A binder at this site on a ribonuclease PIN domain-containing protein from Candidatus Diapherotrites faces a mixed chemical problem. Helices, a short strand and loops place greasy side chains beside hydroxyls and charges, so covering the nonpolar surface risks burying polar groups without partners. The structures and binding effects described here were computed, and experiments might tell a different story.

Target sequence: MIYILDAAALLNNESFRFEEGDRYYTTSGVLSEWRDVRSRILAQSGIAQGALIITDPCPVSIEITMEKAEQSGTRLGGNDISLIALAAEFHSRREKFIVLTDDYSVQNVLKKIGVEFRGVMHRKIKGHRSFKGQE

Starting nanobody (VHH): QVQLQESGGGLVQPGGSLRLSCAASGSSFSFSTMGWYRQPPGKQREWVATIDSGGITFYADSVKGRFAISRDNAKNTVYLQMNDLKPEDTAVYYCNAALGLGSSWGQGTQVTVSS

Residues are numbered sequentially along each chain, not by an antibody scheme. The starting binder laid CDR2 against target S28, L31 and S32, framework residues against target R40, Q44 and I47, and CDR3 along target T55 and D56. Each variant was built on and compared with the template, meaning the best design up to that point.

## Variant 1: F31I/Y59H

The F31I/Y59H variant was predicted to lose a great deal of affinity. In the template, F31 of CDR1 had packed against target P59, while Y59 of CDR2 only grazed target Q44. The variant could not be placed reliably on the target. Losing a favorable aromatic contact with proline may have mattered, but the changes were not separated.

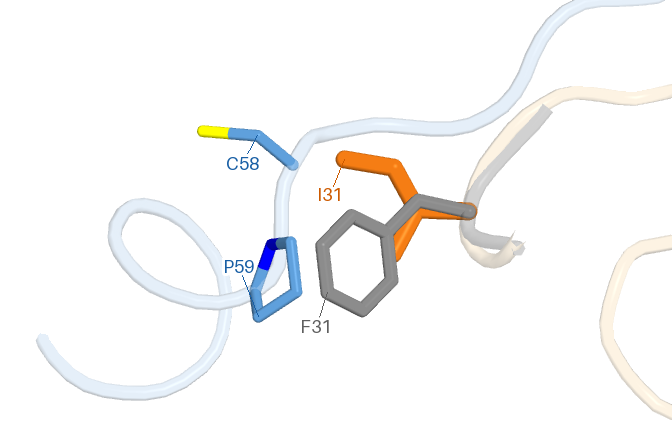
F31I laid onto the earlier pose near target C58 and P59, with the old side chain gray, the new one orange and target residues blue. In every panel, a dashed line is a polar contact in that particular model; the discussion ignores those that don't recur across predictions.

## Variant 2: F58A

Carrying F58A, the binder was severely impaired in predicted binding. This CDR2 ring had covered target S28, L31 and S32, and without it no dependable binding arrangement emerged. A methyl group presumably left too much of that helical surface uncovered.

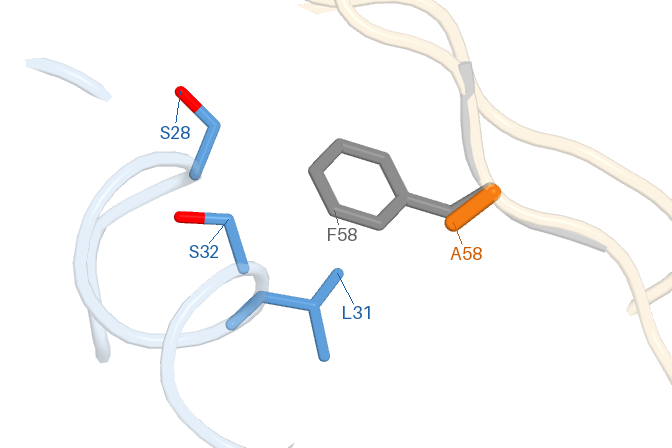
F58A laid onto the earlier pose beside target S28, L31 and S32.

## Variant 3: D52T

For D52T, predicted binding went up, and the variant became the template. In CDR2, aspartate had hydrogen-bonded to target S28; threonine kept only the packing. Binder T33 traded its bond to target D56 for one to the backbone of target I54, also packing on that residue. Binder W47 reached target A48, while binder Y37 left target I47 and binder F58 left target S28. I suspect a small neutral residue was cheaper to bury than a carboxylate, especially near the acidic target D56.

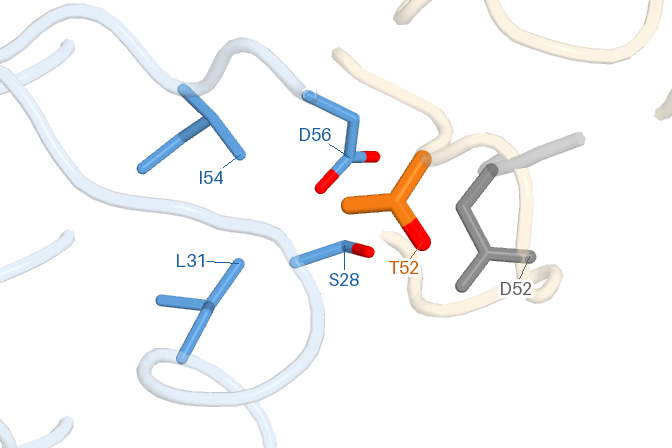
D52T with target S28, L31, I54 and D56.

## Variant 4: T52F

T52F made modelled binding deteriorate sharply. The ring touched more of the target than threonine had, adding L31 and I54 to S28. However, binder T33 lost its hold on target I54, and binder S53 lost its hydrogen bond to target D56. The extra bulk apparently displaced useful neighbors.

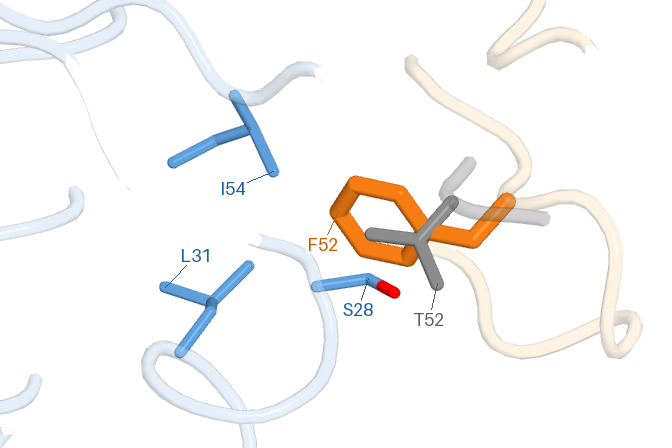
T52F with target S28, L31 and I54.

## Variant 5: F31Y

F31Y came out as affinity-neutral in the prediction and was not kept. Tyrosine packed on target P59 just as phenylalanine had, suggesting that the ring did the work and the hydroxyl added little.

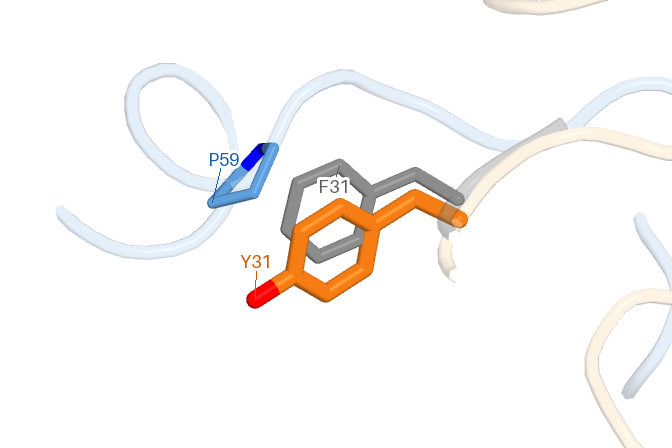
F31Y beside target P59.

## Variant 6: I56L/G100Y

With I56L/G100Y, the binder was expected to grip the target far less well. In CDR2, residue 56 moved from target S32 to R40. In CDR3, the backbone of G100 had hydrogen-bonded to target T55 and D56, whereas tyrosine instead packed on target P57, C58 and P59.

The rest of the interface shifted too: binder T33 left target I54 for S28, binder T52 left target S28 for L31, and binder S53 released target D56. Glycine may have allowed a close backbone approach that tyrosine could not, although I56L could share the blame.

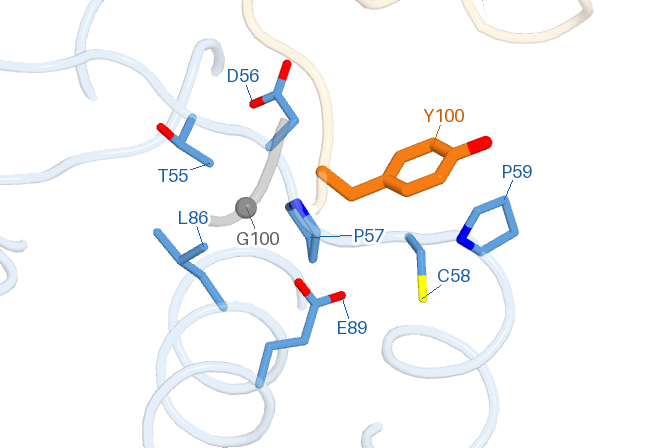
G100Y beside the target segment from T55 to P59, with target L86 and E89.

## Variant 7: T33R

The T33R variant lost predicted affinity. Arginine in this CDR1 position preserved both the packing on target I54 and the bond to its backbone, but binder L99 lost its backbone hydrogen bond to target T55. The long, charged side chain may have been awkward to accommodate, though the contacts alone did not settle the cause.

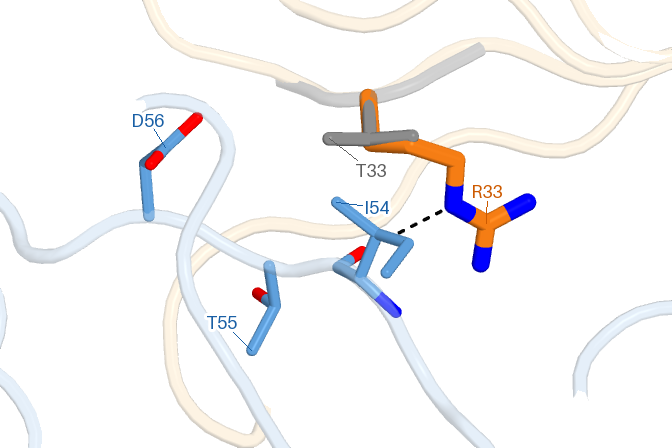
T33R with target I54, T55 and D56.

## Variant 8: T33W/S53Y

Carrying T33W/S53Y, the binder was greatly weakened in the model. Small hydroxyl residues, T33 against target I54 and S53 of CDR2 bonded to target D56, had given way to large aromatics, and no convincing complex formed. Crowding was a plausible cause, but could not be assigned to either change.

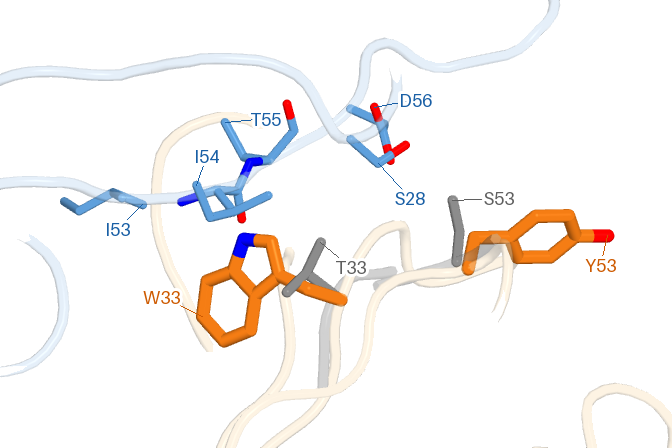
T33W/S53Y laid onto the earlier pose near target S28, I53, I54, T55 and D56.

## Variant 9: L99Q

For L99Q, computed binding was flat, and the template stood. This CDR3 residue bonded to target T55 through its backbone, which glutamine could do as well as leucine. Elsewhere, binder S53 gained a hydrogen bond to target S28, while framework D61 and K64 lost theirs to target Q44.

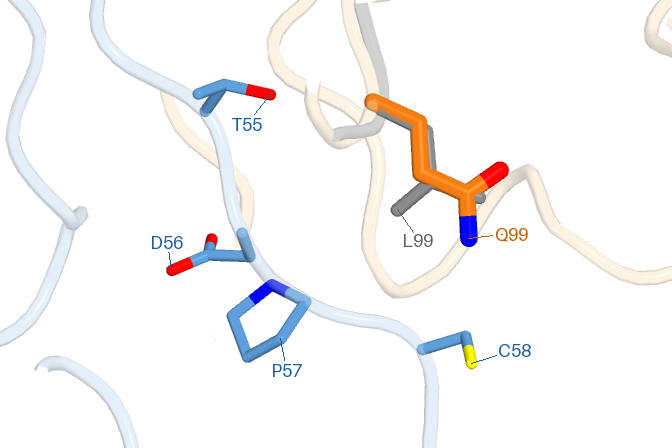
L99Q beside target T55, D56, P57 and C58.

## Variant 10: A98G

A98G caused a steep fall in predicted binding. The alanine, in CDR3, had only brushed target I54 and T55, yet the glycine variant had no trustworthy pose. So little contact hardly explained the loss; glycine may have loosened the loop that presented the neighboring backbone to the target.

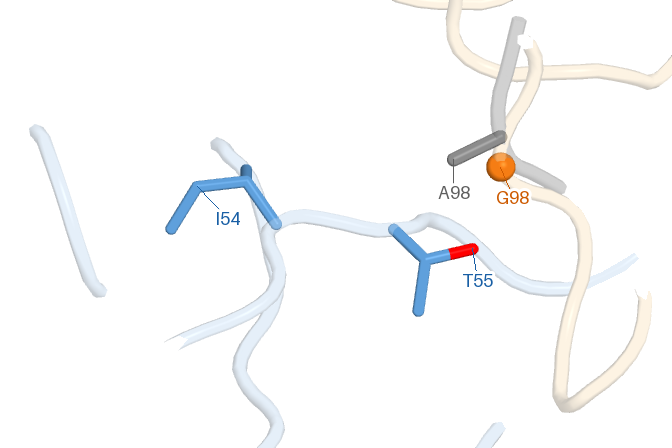
A98G near target I54 and T55.

## Variant 11: T52D/A98V

T52D/A98V was predicted to be strongly affinity-reducing. It gave up the threonine packed on target S28 and put a branched side chain near target I54 and T55, and the binder could no longer be positioned with confidence. Because the starting design had docked with D52, suspicion fell on valine, perhaps through branching close to the backbone, but A98V was never tested with T52 retained.

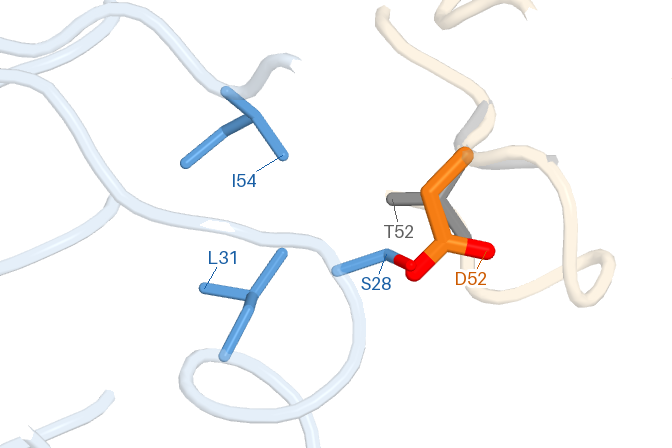
T52D laid onto the earlier pose near target S28, L31 and I54.

## Variant 12: G54N

With G54N, the binder was predicted to grip better, and this became the template. The CDR2 glycine had made no persistent contact, whereas asparagine packed on target S28 and hydrogen-bonded to its backbone. Around it, binder T52 reached target I54, binder S53 bonded to target S28, and binder I56 packed on target L31. The amide seemed to seat CDR2 more snugly, outweighing the lost bonds from binder D61 and K64 to target Q44.

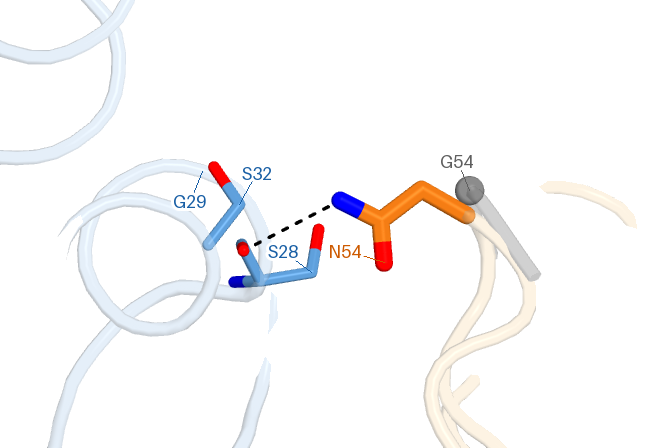
G54N with target S28, G29 and S32.

## Variant 13: F31Y

On this template, the F31Y variant kept about the same predicted affinity and was not adopted. Tyrosine extended the packing from target P59 to P57 and C58. Meanwhile, binder L99 lost its contacts with target T55 and C58, and binder G100 lost its backbone bond with target D56. The gain in CDR1 may simply have offset the loss in CDR3.

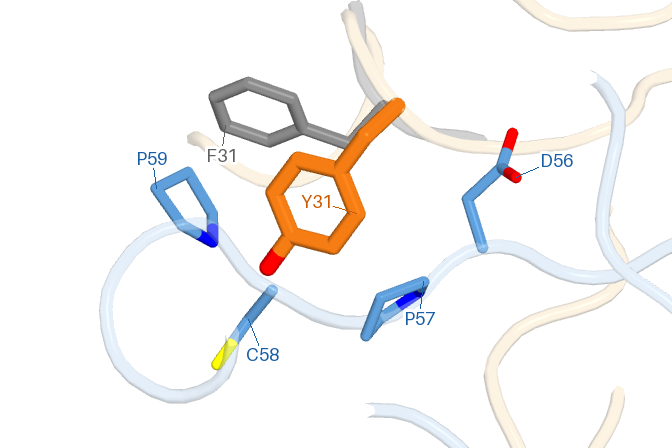
F31Y with target D56, P57, C58 and P59.

## Variant 14: A98Y

Carrying A98Y, the binder was essentially unchanged in modelled binding, so alanine stayed. Where the methyl had skimmed target I54 and T55, tyrosine packed on target I53. There was evidently room for a large side chain, but filling it brought no clear benefit.

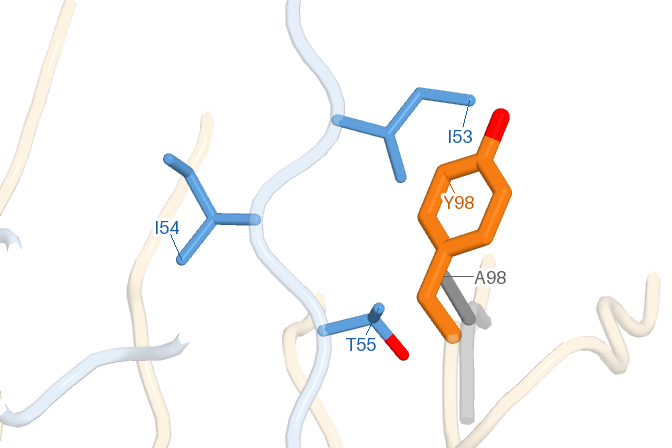
A98Y with target I53, I54 and T55.

## Variant 15: Y59V/A98Q

For Y59V/A98Q, predicted binding rose, and both changes were kept. Binder V59 retained the backbone hydrogen bond to target Q44 that tyrosine had made. Binder Q98 turned a glancing contact into packing on target I53 and T55, although binder L99 lost its backbone bond to T55. Glutamine's flexible chain may have suited the strand, but neither change was tested alone.

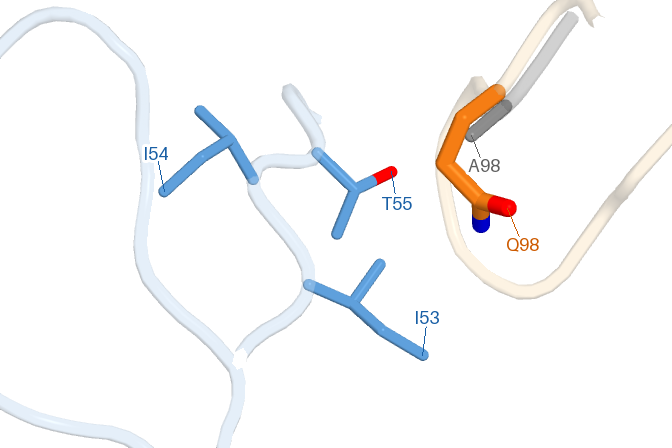
A98Q with target I53, I54 and T55.

## The final design

The best design carried D52T/G54N/Y59V/A98Q. It had a confidently modelled interface and was predicted to bind far better than the start.

Final sequence: QVQLQESGGGLVQPGGSLRLSCAASGSSFSFSTMGWYRQPPGKQREWVATITSNGITFVADSVKGRFAISRDNAKNTVYLQMNDLKPEDTAVYYCNAQLGLGSSWGQGTQVTVSS

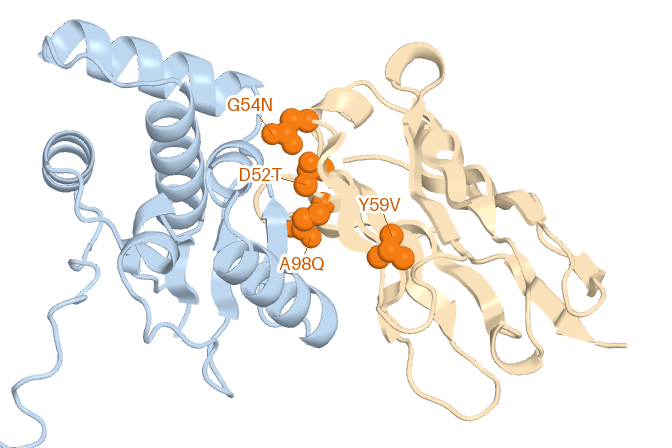
The final complex, with the target pale blue, the binder pale orange and side chains that differ from the start as orange spheres.

## What the predictions favor

The predictions favored compact, neutral polar residues facing target S28, I54 and D56: on the binder, threonine at 33 and 52, serine at 53 and asparagine at 54. Beside them, the aromatic F58 ended up covering target L31, A43, Q44 and I47. Either phenylalanine or tyrosine at binder position 31 suited target P59. Binder W47 on target Q44, I47 and A48, and binder L101 on target F90, R93 and E95, completed the packing, though neither was varied.

Along the target strand, the preferred CDR3 had glycine at 100 for backbone bonding and glutamine at 98, the latter supported only in combination with V59. Binder position 99 accepted leucine or glutamine.

The predictions argued against charge at binder positions 33 and 52, a ring at 52, alanine at 58 and glycine at 98. Aromatics at 33, 53 and 100, isoleucine at 31 and valine at 98 were suspect, but only from combined changes. Added bulk did not pay when it came at the expense of the surrounding contacts.